# Reshaping a minibinder for a bacterial glutaredoxin

A phenylalanine sits at the end of a strand in our target, a bacterial glutaredoxin family protein, with an aspartate on one side and a second phenylalanine on the other. Facing it is a helical minibinder of 88 residues. All structures and binding effects here are computed, not measured.

Target sequence: MKSKVTIYSRHGCHLCDVMKDQVVQIQSDLQFTIEIIYIDKNIELEEKYGEQVPVIMIDGDIHDFFKLNETRFRKALTS

Starting binder: SLFEELRRALKEFGRENPKYRSKAEFAAFFLNRAEEVRDDREEYREALDFFAEILKRLFRRLSRRERRAAARKFPVLWDAYLEIERAN

Backbone model:
Amino acid sequence: MKSKVTIYSRHGCHLCDVMKDQVVQIQSDLQFTIEIIYIDKNIELEEKYGEQVPVIMIDGDIHDFFKLNETRFRKALTS
Amino acid sequence: SLFEELRRALKEFGRENPKYRSKAEFAAFFLNRAEEVRDDREEYREALDFFAEILKRLFRRLSRRERRAAARKFPVLWDAYLEIERAN
């Protein structure tokens, strides 16, 4: 069964763009789906994640904030 | 251990203060990360620095009444906050 990877992001966010690019590159050799959720102009999401983006989740569980460590991410997906 | 006490206190603080639950979970995440990477000096320091900054910002947002309640109910968090403020 494929994992679902969710990234909470904001437009104009450099760290968010870097993380999205990393995840897409890893998707070339690991099977998972990617969902990008933009928090822009969403009051509830801005309050929850506005100081924390990018946030990356695996199957609804928070995996990391700000930066993606590729080794930890791959381990979480293959465990 | 102190990290377990802090995590437990953050979880309970978030339950009692839903407005700050996301920030409490955020702080607790970096305590967990620090334990996970404890053998990597650079990552350990970075995780603790994030924890400290998040806890500081959380407590600075509390009203005077909220701070008094937190100091009474969650002394381990209050003591950590005071140590972080002194280091600034």

In the starting model, binder F26, F29, F30 and F50 gather around the target's aromatic pair, F65 and F66, with salt bridges nearby. Each mutant is compared with the parent sequence, meaning the best design so far.

## What do F29S, E36D and E43T do?

Prediction: The mutant ranks lower. In the parent sequence, F29 on helix 2 rests against target H63, D64 and F65, while E43 on helix 3 pairs with target R72. Binder E36 has no steady partner. With a ring and a charge gone, no reliable binding mode emerges, and either loss could be responsible.

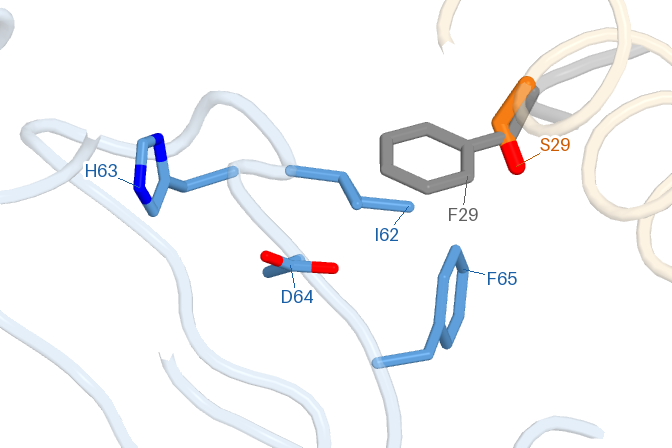
F29S, overlaid on the parent pose near target I62, H63, D64 and F65, with the old side chain gray, the new one orange and target residues blue. Only one of the repeated predictions is pictured each time, with dashes for its possible hydrogen bonds; some don't hold up in repeat predictions, and the text doesn't count them.

## How does E43D fare alone?

Prediction: It underperforms in silico. Aspartate keeps the charge but is one carbon shorter, so it may struggle to reach target R72. The mutant's placement is too uncertain to check this.

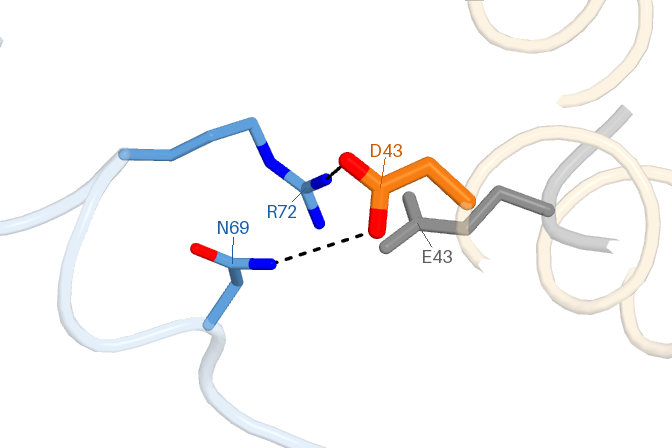
E43D beside target N69 and R72.

## What happens with R33T?

Prediction: R33T ranks lower. The arginine on binder helix 2 forms a salt bridge with target D64 and lies against target R72, despite their like charges. Threonine has neither the reach nor the charge, which may explain why no clear pose remains.

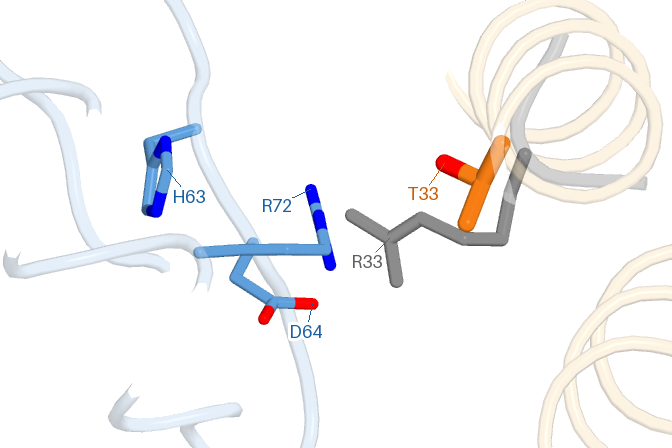
R33T with target H63, D64 and R72.

## How do S22K, F29T and R61A compare?

Prediction: Together they rank lower. Binder S22 originally hydrogen-bonds to target Q52 and the K48 backbone, and binder R61 pairs with target E51. Both change along with the F29 ring, and the uncertain model cannot separate their effects.

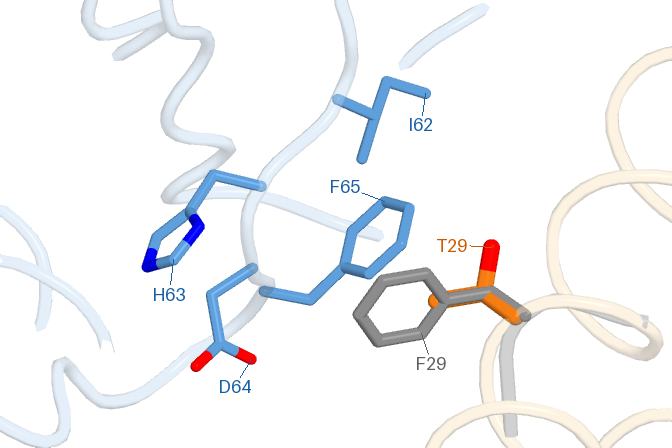
F29T, overlaid on the parent pose near target I62, H63, D64 and F65.

## What about F26Y, F29H and F30R?

Prediction: This mutant underperforms in silico. On binder helix 2, F26 and F30 both touch target F65 and F66, and F26 also meets target Q52. All three replacements are more polar and may suit this greasy patch poorly, though there is no dependable pose to inspect.

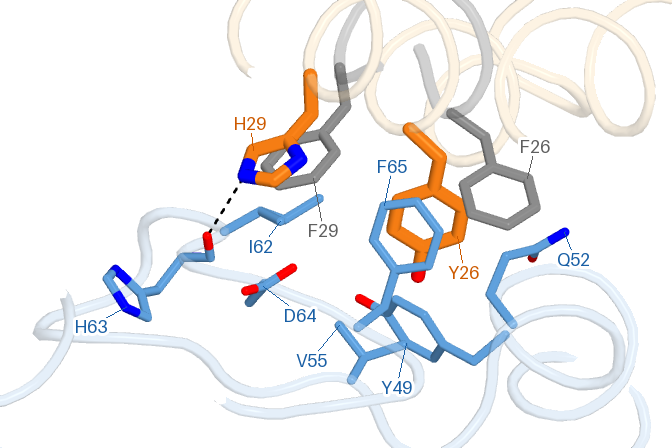
F26Y and F29H among target Y49, Q52, I62, H63 and F65.

## Where do F26W, F29L and E46R land?

Prediction: They rank lower than the parent sequence. Binder E46 loses the negative charge that pairs with target K67, while position 26 grows and position 29 gives up its ring. Repulsion or a poorer fit could underlie the unresolved complex.

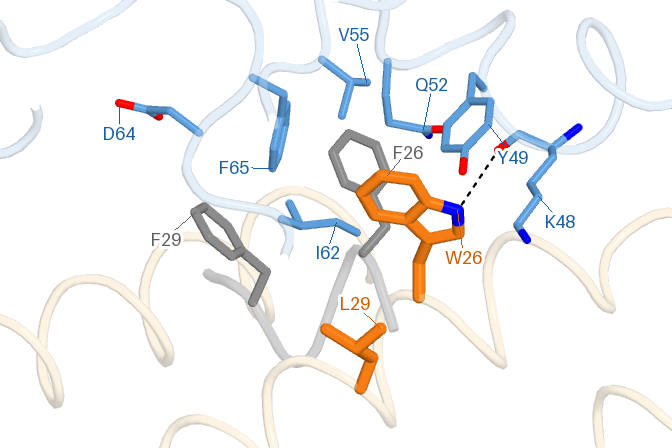
F26W and F29L near target Y49, Q52, I62 and F65.

## What follows from F26M, F29R and E43R?

Prediction: The combination underperforms in silico, with no settled pose. Arginine at binder position 43 would face target R72 with a like charge. Two rings that contact target F65 also go, so the cause is ambiguous.

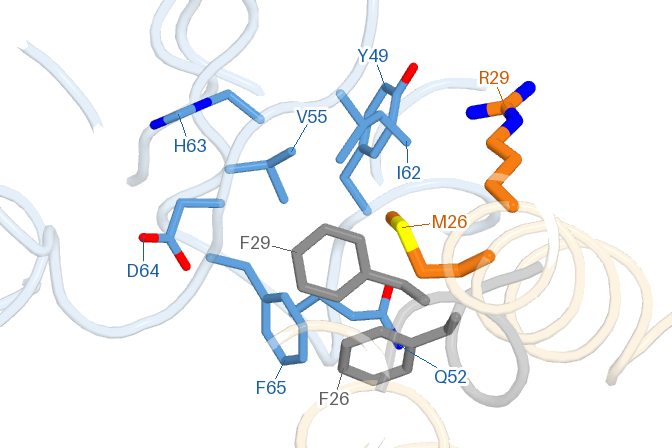
F26M and F29R with target Q52, V55, I62, H63 and F65.

## How do F30Y, R33Q and R61Y perform?

Prediction: The trio ranks lower. The binder gives up the positive charges that pair with target D64 and E51, and adds a hydroxyl to a ring facing the aromatic pair. Any of these might account for its uncertain placement.

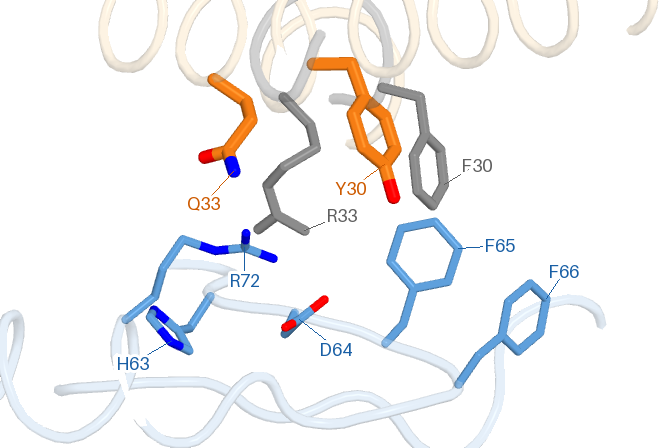
F30Y and R33Q beside target D64, F65, F66 and R72.

## What comes of F26Y, F29A and E43D?

Prediction: The result ranks lower and lacks a convincing pose. E43D already underperforms alone, and alanine removes most of the side chain that meets target H63, D64 and F65. The tyrosine's own effect is unknown.

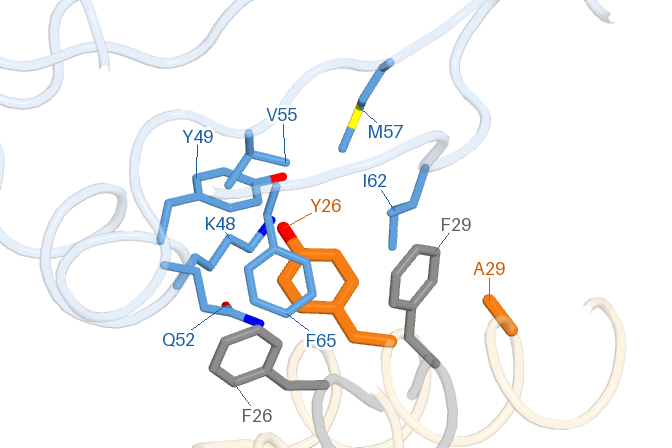
F26Y and F29A near target Y49, Q52, V55, I62 and F65.

## What is the effect of F26Y, E43I and F50L?

Prediction: These mutations underperform in silico. Isoleucine cannot form a salt bridge with target R72, and leucine replaces the helix 3 ring that leans on target F66. Both are plausible costs, but the new contacts cannot be modelled reliably.

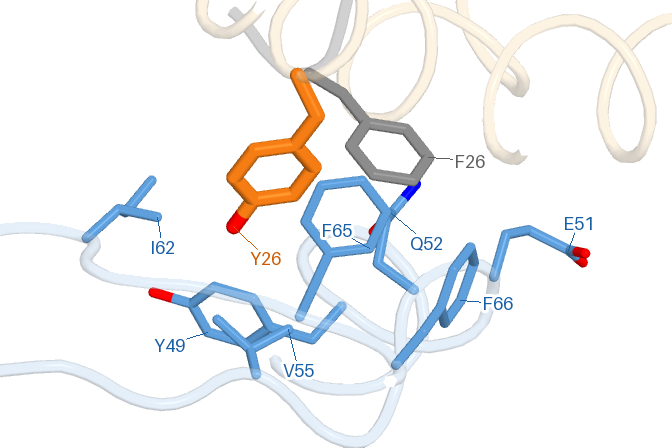
F26Y among target Q52, I62, F65 and F66.

## How do R33M, E36R and F50M fare?

Prediction: The mutant ranks lower, without a well-defined complex. Methionine preserves much of binder R33's length but not its attraction to target D64. A new arginine one turn along helix 2 apparently does not make up for the changes.

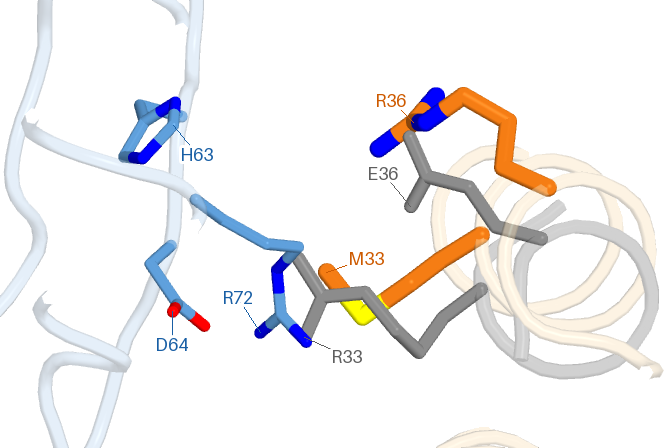
R33M and E36R with target H63, D64 and R72.

## What does R33E do alone?

Prediction: The charge reversal underperforms in silico. Glutamate might attract target R72, but it would also repel target D64, the arginine's partner. No trustworthy pose results, which, as with R33T, suggests that the D64 pairing is useful.

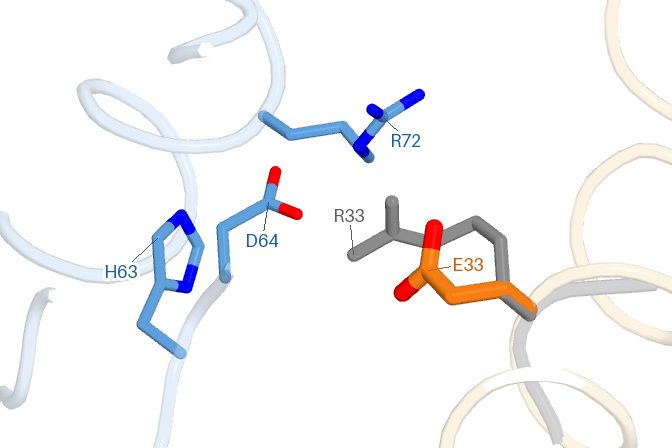
R33E, overlaid on the parent pose beside target H63, D64 and R72.

## Where do R33Q, E36L and F50A rank?

Prediction: They rank lower. Glutamine offers target D64 no charge, and alanine leaves little to cover target F66. Binder E36 has no regular contact to lose, so the other two mutations are likelier reasons for the ill-defined pose.

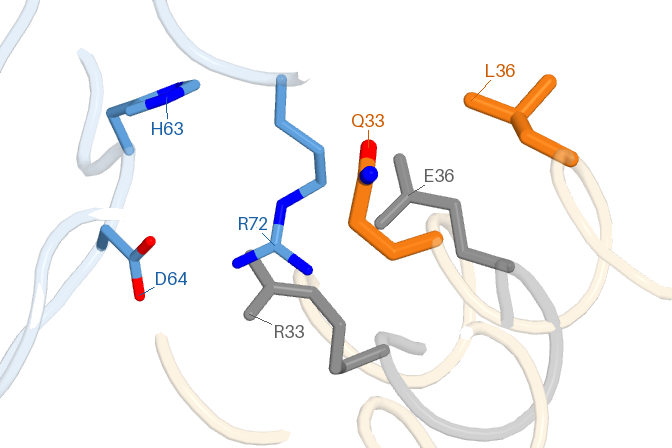
R33Q and E36L near target H63, D64 and R72.

## What happens with E4R?

Prediction: E4R underperforms in silico. This residue on binder helix 1 has no steady contact with the target, yet the pose becomes uncertain, so contacts do not explain the result. The starting model may simply be fragile, a reason to treat the preceding explanations cautiously.

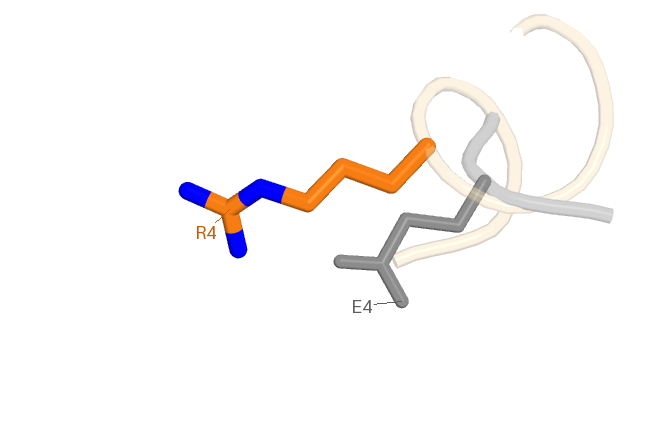
E4R, with no target residue close enough to draw.

## How do F26M, F30M and F50K compare?

Prediction: This mutant outperforms the starting design in silico and becomes the parent sequence. Where binder F50 only leans on target F66, K50 keeps that contact, forms a salt bridge with D64 and hydrogen-bonds to the backbone of F65 and K67. Lysine seems well suited here, with a carbon chain for the ring and a charged tip for the polar groups beside it.

Binder M26 touches target Y49, Q52, I62 and F65, while M30 stays on F65, and their flexibility may ease the fit. Elsewhere, binder E53 gains contact with target F66, and binder I54 with both rings. Binder F29 loses contact with target D64, and binder E46 its bridge to target K67. No single mutation can take the credit.

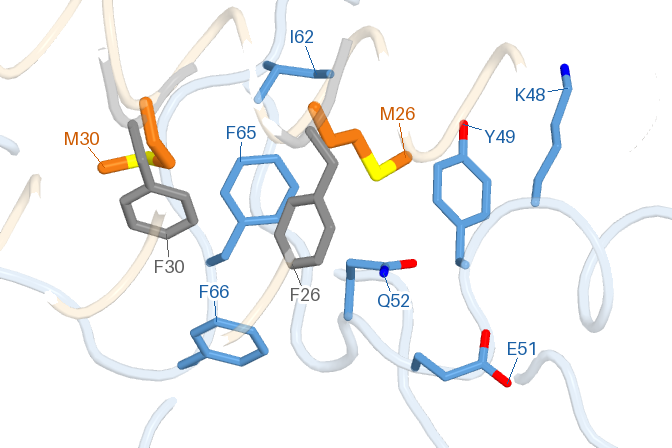
F26M and F30M among target Y49, Q52, I62, F65 and F66.

## What is the effect of R57I?

Prediction: R57I ranks higher and is carried forward. On binder helix 3, R57 lies against target E51 and hydrogen-bonds to its backbone. Isoleucine keeps only the packing, so a compact nonpolar side chain may be enough here.

Binder K23 gains contact with target Q52, while binder S22, M26 and I54 lose packing against target K48, Y49 and F66, respectively. These shifts do not clearly explain the gain.

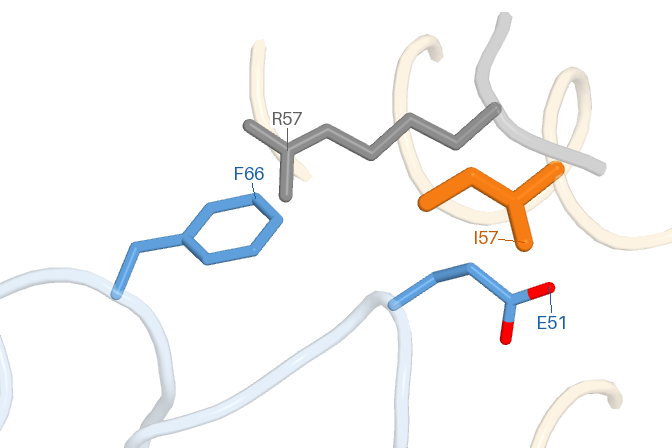
R57I beside target E51 and F66.

## What do K50F, R61K and L82Q do?

Prediction: The mutant ranks far lower and is dropped. Phenylalanine cannot reproduce binder K50's salt bridge to target D64 or its backbone hydrogen bonds, a likely reason that no credible pose survives. However, R61K also shortens a side chain that reaches target E51 and the E47 backbone. L82Q, on binder helix 5, has no steady target contact to disturb but could affect the fold.

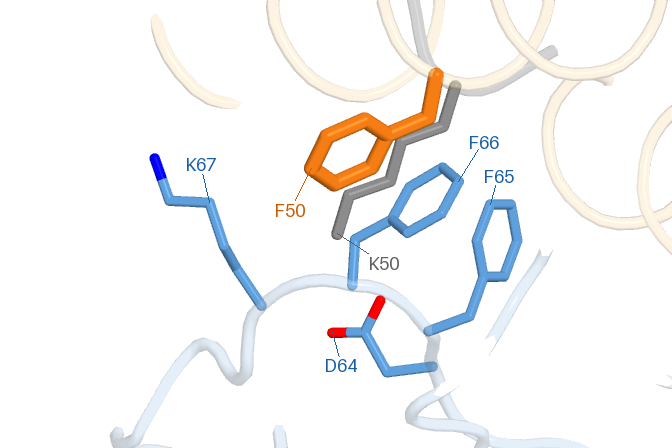
K50F with target D64, F65, F66 and K67.

## How do E12D, S22A and E53V perform?

Prediction: They outperform the parent sequence in silico, and all three are kept. Binder S22 by now only grazes target K48 and Y49, whereas A22 settles against K48. Alanine also favors helices. Binder V53 keeps the contact with target F66, offering the ring a nonpolar neighbor in place of a charge. Position 12 on helix 1 stays out of steady contact.

Binder K23 trades contacts with target E47 and E51, and packing against Q52, for hydrogen bonds to Q52 and the G50 backbone. Binder R61 adds one to the target's E46 backbone. Each mutation's share of the gain is unknown.

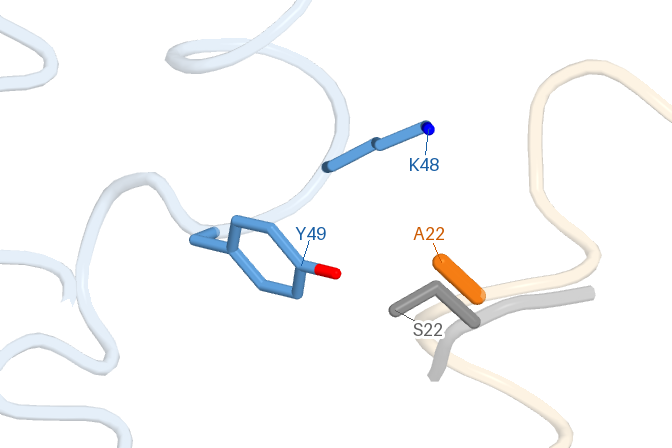
S22A next to target K48 and Y49.

## What about E5R, F29A and A69R?

Prediction: This mutant underperforms by a wide margin in silico, so the parent sequence stays. Binder F29 rests against target I62 and H63, while A29 makes no lasting contact. Binder K23 switches partners again, M26 regains target Y49, and R61 loses its backbone hydrogen bond.

Binder positions 5 and 69 have no steady target contact before or after, making the missing ring the likeliest cause, though it is not tested alone.

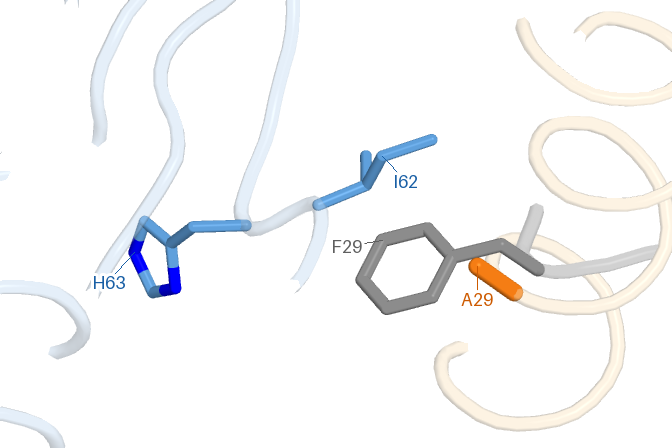
F29A beside target I62 and H63.

## The resulting design

The best design carries E12D, S22A, F26M, F30M, F50K, E53V and R57I. It ranks far higher than the start, and its interface is predicted with confidence.

Final sequence: SLFEELRRALKDFGRENPKYRAKAEMAAFMLNRAEEVRDDREEYREALDKFAVILKILFRRLSRRERRAAARKFPVLWDAYLEIERAN

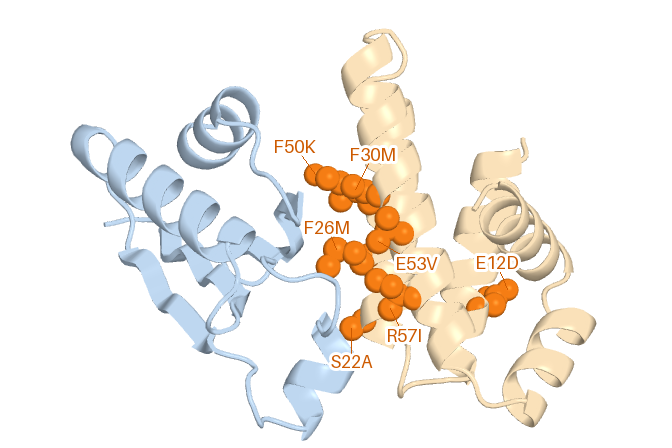
The final complex, with the target pale blue, the binder pale orange and side chains that differ from the start as orange spheres.

## What this target wants from a binder

The predictions favor a nonpolar center of mixed shapes. Flexible methionines at binder positions 26 and 30 join I54 around target F65, while a ring at position 29 covers target I62 and H63. Compact nonpolar residues at binder positions 22, 53 and 57 meet target K48, F66 and E51, respectively.

They also favor long, charged side chains around that center. Binder K50 and R33 each engage target D64 and the nearby backbone, binder E43 reaches target N69 and R72, and binder R61 pairs with target E51.

The changes to avoid, on these predictions, are trimming the ring at 29, restoring phenylalanine at 50, removing the positive charge at 33 and shortening or replacing the glutamate at 43. The first two warnings rest on combined mutations, and the last two on a starting design that is easily unsettled.